Engineer: The target is histidinol-phosphate aminotransferase from Slackia, possibly just one domain of it: MPAQNAMRMRDDLVDLEPYDPGACVQEVILSANENPFGVPRALREAMNEAVAQSAFNRYPDPLADALREDIASWHGVSRDCVIVGNGGDEIIFDLLLAFGGSQRTLIDCPPTFSIYALYAKLTGTNVVTIVRDETDFSIDCESVEKAAAQADLIMLTSPNNPTGNLVDPAWVQKLAASTDALVIVDEAYVEFAKEGSTCLPLVSSCGNVAVLRTFSKAFALAGARCGYLIGPADVVRGIAAVRQPYSVNVLSQAVARVAVQGRAAYQLDIEEIRRERARLIDRLSEIDGIEVWPSEGNFVLVRMPNASEVYERLRDRFSILVRNFSRSAGLKDCLRITVGTPGENQRVVSALDMLRKEMK

The starting design is an 86-residue minibinder: HNSAWVKLQLAILMNGGLNDKQFSKVIGKVVGEDVSDDASKKELRKAIRKQLKEVDDAADDGDSDQEKADRDDYKRLLLVALAMAQ

Co-folded model of the target and the binder:
């Protein structure tokens, strides 16, 4: 029993719980920002063939050279500036292993993706917390600039999870010029964002900017666990030195290459998600008592009284699973709703309209 | 164009072994027009964009679900071809 000190776990970690949201058995699953359309039908056979050609009995290319070359060619960068990970989450962990630690500091800007602060804790990295504006969730740019003088890493998220807003690339450029810290912009949702949103050009024009991307969201490969970072070559080498050997399995490398090569095939579904996002926001904004934030991701943040109860009733009565942020700091009574198919979005709107009327 | 034909053309394009002459021949087949064996990338992009417009113009609200799905797959093929002609 932990209470009897039989555990040998680090004292600062003893209260951590495993990530276990339970089985996703609902008819409508809008809780993890997954692509509601899946891999485009046109690409499914190509992915099946790539899997069939894979040698399961051999370790994969440890650095995923072929996949890195495809990504580098796509983005017009050197392969030396690309690294692939077992999801973006592994790359975040490796960044903190290589460049964090007890003598190092990460700037974190909550409410945001909770993994940044968690992995800082796991690696013993000090965290300076600079809370976003309570109303529009914008970054406190002046406080970040001031704290940057003493930071080693700065984690920015654009579009931000769960709030949906962007950071301005011009501000990121200014910030990067003013500090020696590594500025990481998590762009897991950028394919859904308006034109001109990416910080990718800053990687080549600034020596201390890296961009994090994923195949999990727009590319519908959440189950393959594949992400990548584009950054300075020395940062890439640092991640490569500390990462788990063979972390990206041969199957994931194979299907990610198909996704990169056939990436234009996703364009129709990405545009449909953008259209459905706008329609969902408009319709949710018409429901009395629901506050809705604009979004550049494939999700929408909402606030309403008794949001945890609304979450449970959506789940249990309507078979609709969303993400409950109502007990997260700065997100009181907030839910995050992934943008689904038109039918799924209609079900969400209808259920919320009914619940709002019933739960006065 | 049916789903099997689209999958075949996509496999040929994405195989990655086509020289410029072979690529031009595949684009001609994909867009359903005579395209010169030595067509420039700009000429290939023009032919593909023309076909994308014709596909959109031919769309009918009365089309079956299968016809809509096949049209979308053909558009995806054309979009991949367009990206490769950059």
């Amino acid at each position: 029993m932990p209470a009897q000190n039989a555990m040998r776990m680090r004292d600062d970690l003893v209260d951590l719980e495993p990530y276990d949201p339970g089985a996703c058995v609902q008819e409508v699953i809008l809780s993890a920002n997954e692509n509601p359309f899946g891999v485009p039908r046109a690409l499914r056979e190509a992915m099946n063939e790539a899997v069939a050609q894979s040698a399961f009995n051999r370790y994969p290319d440890p650095l995923a050279d072929a996949l890195r070359e495809d990504i580098a060619s796509w983005h017009g960068v050197s392969r030396d500036c690309v690294i692939v990970g077992n999801g973006g989450d592994e790359i975040i962990f490796d960044l903190l292993l290589a460049f964090g630690g007890s003598q190092r500091t990460l700037i974190d800007c909550p409410p945001t993706f909770s993994i940044y602060a968690l992995y800082a804790k796991l690696t013993g990295t000090n965290v300076v917390t600079i809370v976003r504006d309570e109303t529009d969730f914008s970054i406190d740019c002046e406080s970040v600039e001031k704290a940057a003088a003493q930071a080693d890493l700065i984690m920015l998220t654009s579009p931000n999870n769960p709030t949906g807003n962007l950071v301005d690339p011009a501000w990121v450029q200014k910030l990067a010029a003013s500090t020696d810290a590594l500025v990481i912009v998590d762009e897991a949702y950028v394919e859904f964002a308006k034109e001109g949103s990416t910080c990718l050009p800053l990687v080549s024009s600034c020596g201390n900017v890296a961009v994090l991307r994923t195949f999990s969201k727009a590319f519908a490969l959440a189950g393959a666990r594949c992400g990548y970072l584009i950054g300075p070559a020395d940062v890439v080498r640092g991640i490569a030195a500390v990462r788990q050997p063979y972390s990206v399995n041969v199957l994931s490398q194979a299907v990610a290459r198909v996704a990169v090569q056939g990436r234009a095939a996703y364009q129709l579904d990405i545009e449909e998600i953008r259209r459905e996002r706008a329609r969902l926001i408009d319709r949710l904004s018409e429901i009395d008592g629901i506050e809705v934030w604009p979004s550049e991701g494939n999700f929408v943040l909402v606030r309403m009284p008794n949001a945890s109860e609304v979450y449970e009733r959506l789940r249990d009565r309507f078979s609709i699973l969303v993400r409950n942020f109502s007990r997260s700091a700065g997100l009181k009574d907030c839910l995050r709703i992934t943008v689904g198919t038109p039918g799924e979005n209609q079900r969400v709107v209808s259920a919320l309209d009914m619940l709002r009327k019933e739960m006065k | 164009h049916n789903s099997a034909w689209v999958k075949l053309q996509l496999a040929i394009l994405m195989n990655g072994g086509l020289n410029d002459k072979q690529f031009s021949k595949v684009i001609g087949k994909v867009v359903g027009e005579d395209v010169s064996d030595d067509a420039s990338k700009k000429e290939l992009r023009k032919a593909i964009r023309k076909q994308l417009k014709e596909v959109d113009d031919a769309a009918d609200d009365g089309d079956s679900d299968q016809e809509k799905a096949d049209r979308d797959d053909y558009k995806r093929l054309l979009l991949v071809a367009l990206a490769m002609a950059q």

Where do they meet?

Analyst: The site is mostly helical, spanning target residues from P40 to A50 and from V258 to D269. The binder faces it with helices 1 and 4. However believable they seem, all structures and binding effects here are computed, not measured.

Engineer: What does R to Y at position 76 do? In the binder's helix 4, R76 lies against target P40 and A265 and forms a salt bridge with D269.

Analyst: The candidate is less likely to bind than the start, by the model. It has no reliable placement, so its contacts are unknown, but losing the charge that pairs with D269 is a plausible cause.

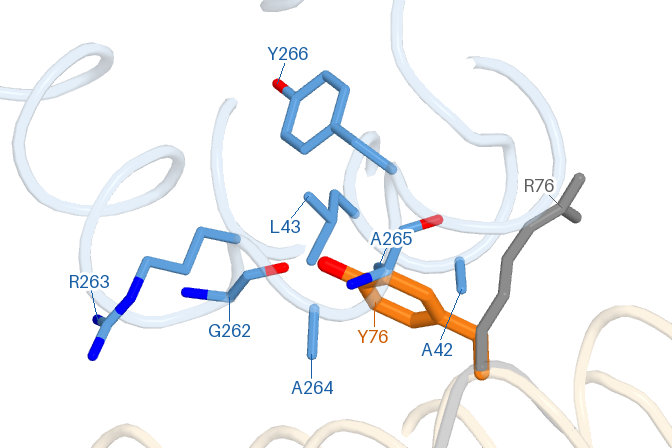
R to Y at position 76, overlaid on the earlier pose, with the old side chain gray, the new one orange and target residues, including A42 and A265, blue. Here and below, any dashes link polar atoms that lie close in one sampled model; only those that persist from model to model count as bonds in the text.

Engineer: Back on the start, what about L to G at position 79? This helix 4 leucine touches target A264, Q267 and L268.

Analyst: Predicted binding becomes less likely, and the pose is uncertain. Glycine removes the side chain and tends to loosen helices; either could matter.

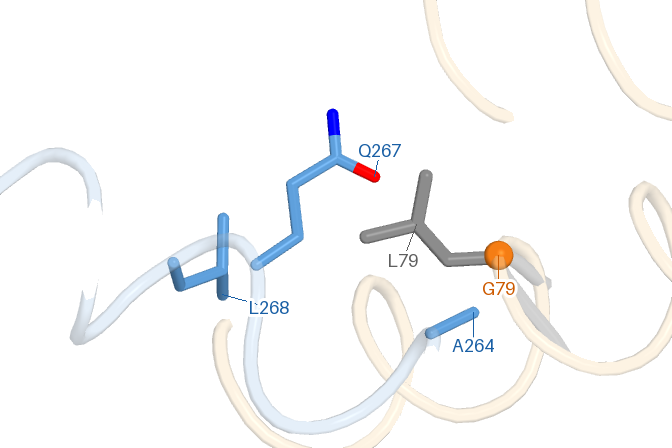
L to G at position 79, overlaid on the earlier pose, beside target A264, Q267 and L268.

Engineer: And R to Q at position 76, again replacing the partner of target D269?

Analyst: The model rates it less likely to bind, so the start stays. No dependable pose emerges. Glutamine is polar but neutral, which suggests that hydrogen bonding alone cannot replace the charge.

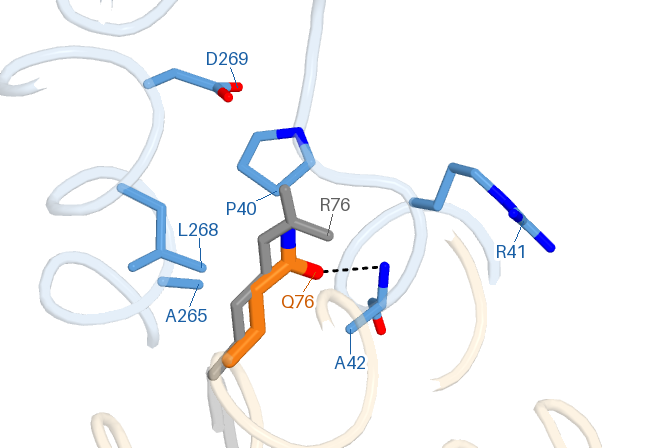
R to Q at position 76, near target P40, A265 and D269.

Engineer: What about M to H at position 84, in helix 4? The methionine has no consistent target contact.

Analyst: The predicted chance of binding is about the same, and M84 stays. Histidine only grazes target Q261, probably too lightly to matter.

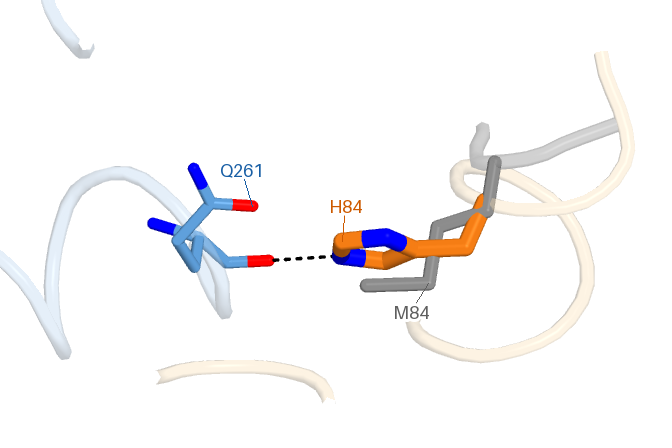
M to H at position 84, beside target Q261.

Engineer: In helix 1, M14 rests on target L43 and Q261. What follows from M to Q at position 14?

Analyst: Binding is about as likely, by the model, so the substitution is not kept. Q14 makes no lasting contact and the binder shifts. Its W5 reaches target A42 and its L13 reaches E49 and A50, while its D70 loses a salt bridge with target R41. These changes may cancel out.

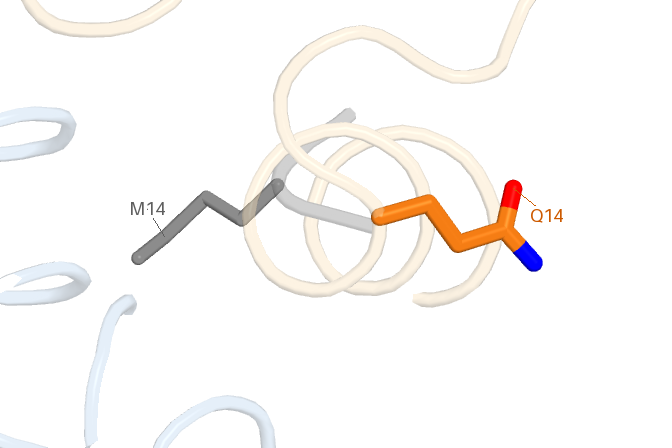
M to Q at position 14, with the old binder overlaid on the new pose.

Engineer: And K to Q at position 7? This helix 1 lysine leans on target E45.

Analyst: This candidate is more likely to bind, by the model, and becomes the best design so far. Q7 touches target R41 and A42 and hydrogen-bonds to the E45 backbone. Binder S3 gains packing and a hydrogen bond with R41, and binder L10 meets target L43. A neutral amide probably sits more comfortably than a positive charge beside R41.

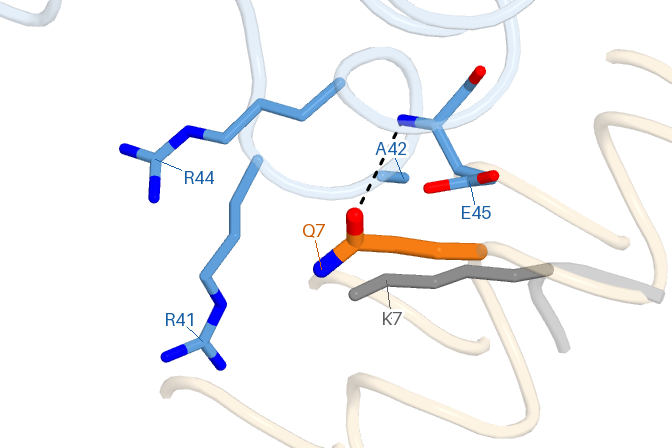
K to Q at position 7, near target R41, A42 and E45.

Engineer: With Q7 in place, binder M14 touches target L43, V258, Q261 and G262. What about M to I at position 14?

Analyst: The model makes binding far more likely, and I14 is carried forward. It sits against V258 and Q261, while binder N15 gains hydrogen bonds to target E49 and the A46 backbone. Binder L10 and D73 lose their packing on target L43 and R41, respectively. The shorter, stiffer hydrophobic side chain may seat the helix better.

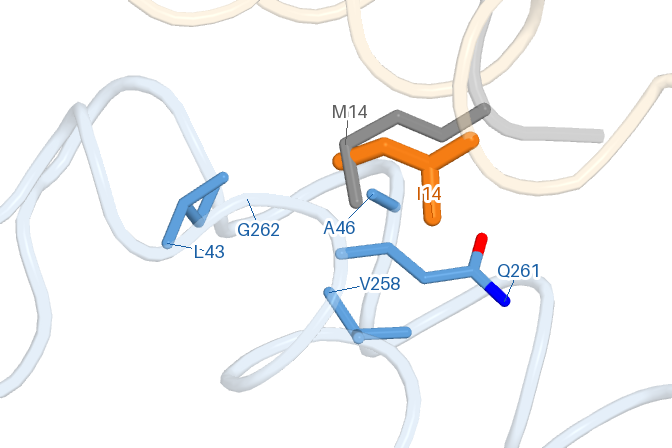
M to I at position 14, near target L43, V258, Q261 and G262.

Engineer: How does Q to R at position 7 fare? The glutamine touches target R41 and A42 and bonds to the E45 backbone.

Analyst: It is less likely to bind than the best design so far, by the model, so Q7 stays. Arginine still touches R41 and A42, but the backbone bond goes, as does binder S3's packing on R41. Its positive charge lies close to R41, so repulsion probably contributes.

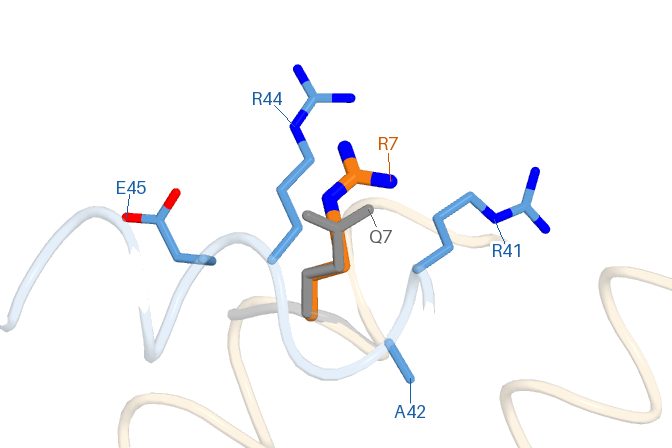
Q to R at position 7, near target R41, A42 and E45.

Engineer: And A to D at position 83? This helix 4 alanine just brushes target A264.

Analyst: Binding becomes more likely in the prediction, and D83 joins Q7 and I14. Aspartate rests on A264 and forms a salt bridge with target R263, a charge pairing that probably explains the gain.

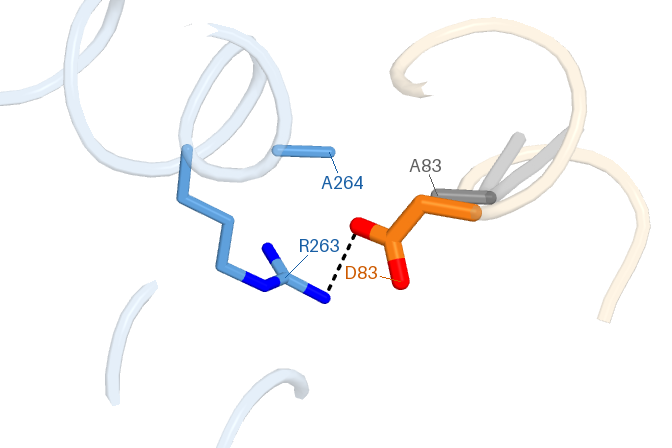
A to D at position 83, beside target R263 and A264.

Engineer: What about R to K at position 76? The arginine now touches target P40, A42, A265 and L268, bonds to the A265 backbone and pairs with D269.

Analyst: The model finds binding about equally likely, and R76 stays. Lysine keeps A265, L268 and the salt bridge. Binder D72 leaves L268 and sits near the like-charged D269, and binder S3 loses packing on target R41. Taken with tyrosine and glutamine, this suggests that positive charge is the main need here.

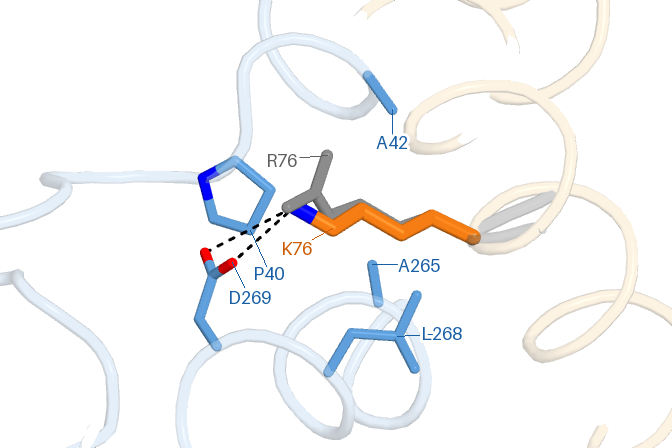
R to K at position 76, near target A265, L268 and D269.

Engineer: And I to K at position 14, where isoleucine now contacts target V258, Q261 and G262?

Analyst: That candidate is far less likely to bind, by the model, and is dropped. Lysine finds no stable contact and the binder moves. Its W5 and Q9 meet target A42 and its I12 meets V258, but its S3 and Q7 let go of R41. Like glutamine, lysine seems too polar to hold this patch.

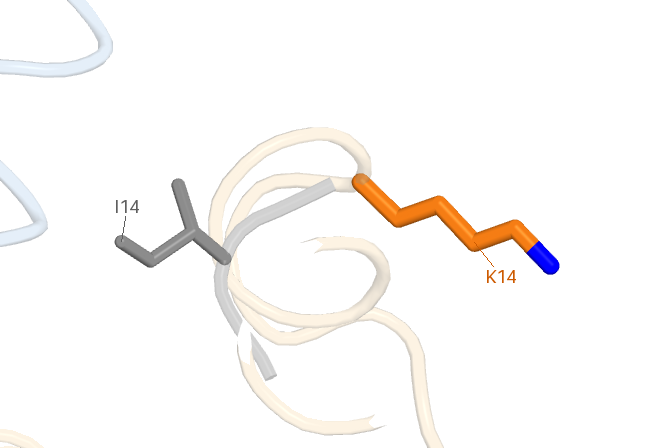
I to K at position 14, with the old binder overlaid on the new pose.

Engineer: What does D to W at position 83 do? The aspartate pairs with target R263 and touches A264.

Analyst: It makes predicted binding far less likely, so D83 stays. Tryptophan lies against R263, but its bulk apparently cannot make up for the lost salt bridge and A264 contact.

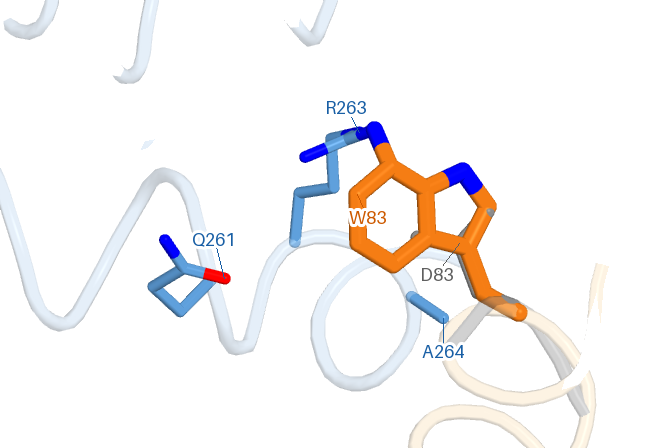
D to W at position 83, near target Q261, R263 and A264.

Engineer: With D83 present, what about Q to R at position 7 again? Q7 still touches target R41 and A42 and bonds to the E45 backbone.

Analyst: Again the model rates binding less likely, and Q7 remains. Arginine touches R41 and A42. Binder I14 gains target A46, while binder S3 and D73 lose packing on R41 and A42, respectively. No close approach of like charges appears this time, so the missing backbone bond is the more consistent explanation.

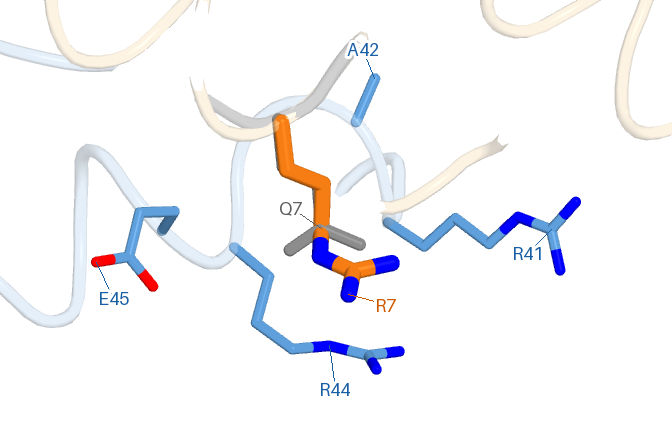
Q to R at position 7, near target R41, A42, R44 and E45.

Engineer: And V to L at position 80? This helix 4 valine sits on target G262, A264 and A265.

Analyst: By the model, binding is far less likely, so V80 stays. Leucine keeps only G262, and binder M84 loses a contact with target Q261. The helix probably lies too close to these small residues to fit a longer side chain.

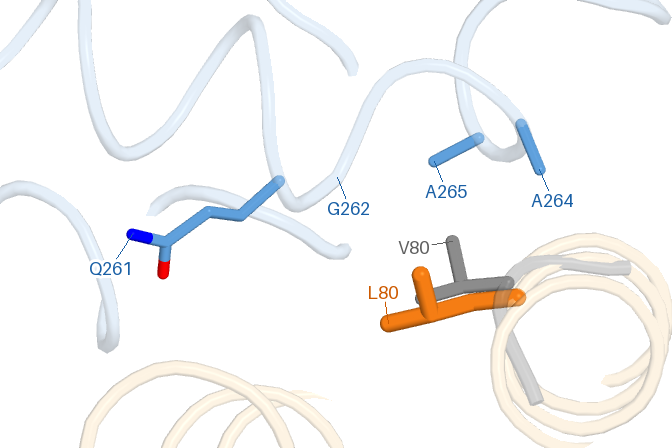
V to L at position 80, near target G262, A264 and A265.

Engineer: What about N to G at position 15? This helix 1 asparagine hydrogen-bonds to target E49 and the A46 backbone.

Analyst: The modelled likelihood of binding hardly changes, and N15 is retained. Glycine has no persistent contact, so those bonds seem dispensable and probably do not explain the gain from I14.

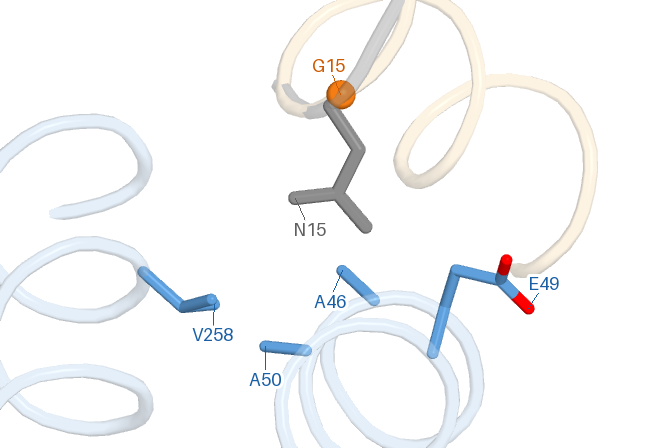
N to G at position 15, near target A46, E49 and A50.

Engineer: And D to R at position 83, replacing the aspartate that touches target A264 and pairs with R263?

Analyst: The candidate is far less likely to bind, by the model, and D83 stays. Its pose is unresolved, but swapping attraction to R263 for repulsion is a likely cause.

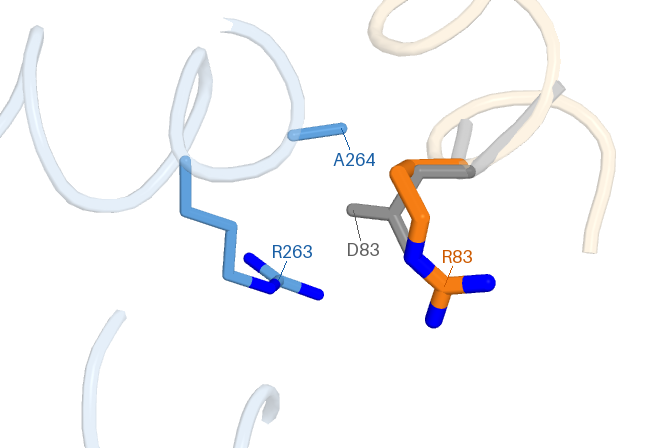
D to R at position 83, overlaid on the earlier pose, beside target R263 and A264.

Engineer: Which design comes out best overall?

Analyst: The one carrying Q7, I14 and D83: HNSAWVQLQLAILINGGLNDKQFSKVIGKVVGEDVSDDASKKELRKAIRKQLKEVDDAADDGDSDQEKADRDDYKRLLLVALDMAQ

By the model, it is far more likely to bind than the start, and its interface is predicted with confidence.

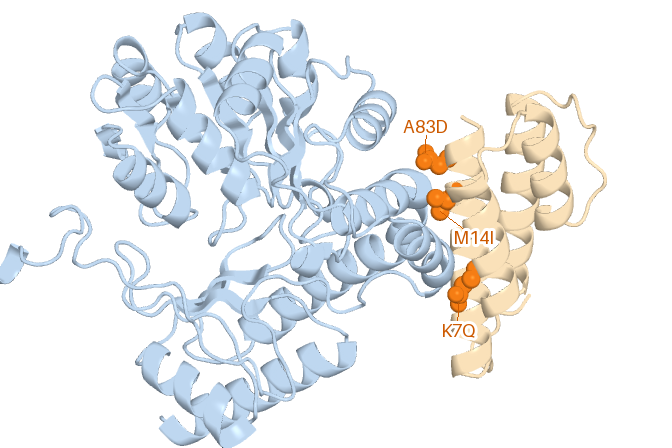
The whole final complex, with the target pale blue, the binder pale orange and side chains that differ from the start as orange spheres.

Engineer: So what does this target want from a binder?

Analyst: On binder helix 1, the predictions favor a neutral amide at position 7, bonding to the target's E45 backbone beside R41, and a compact hydrophobic side chain at 14, against V258, Q261 and G262. On helix 4, they favor a positive charge at 76 for target D269, a small valine at 80 and a negative charge at 83 for target R263. Positions 15 and 84 each tolerate the one substitution tried.

They disfavor positive charge at 7, 14 and 83, neutral replacements at 76, and extra bulk at 80 or 83. Glycine at 79 is also disfavored, although L79 is not among the final design's steady contacts.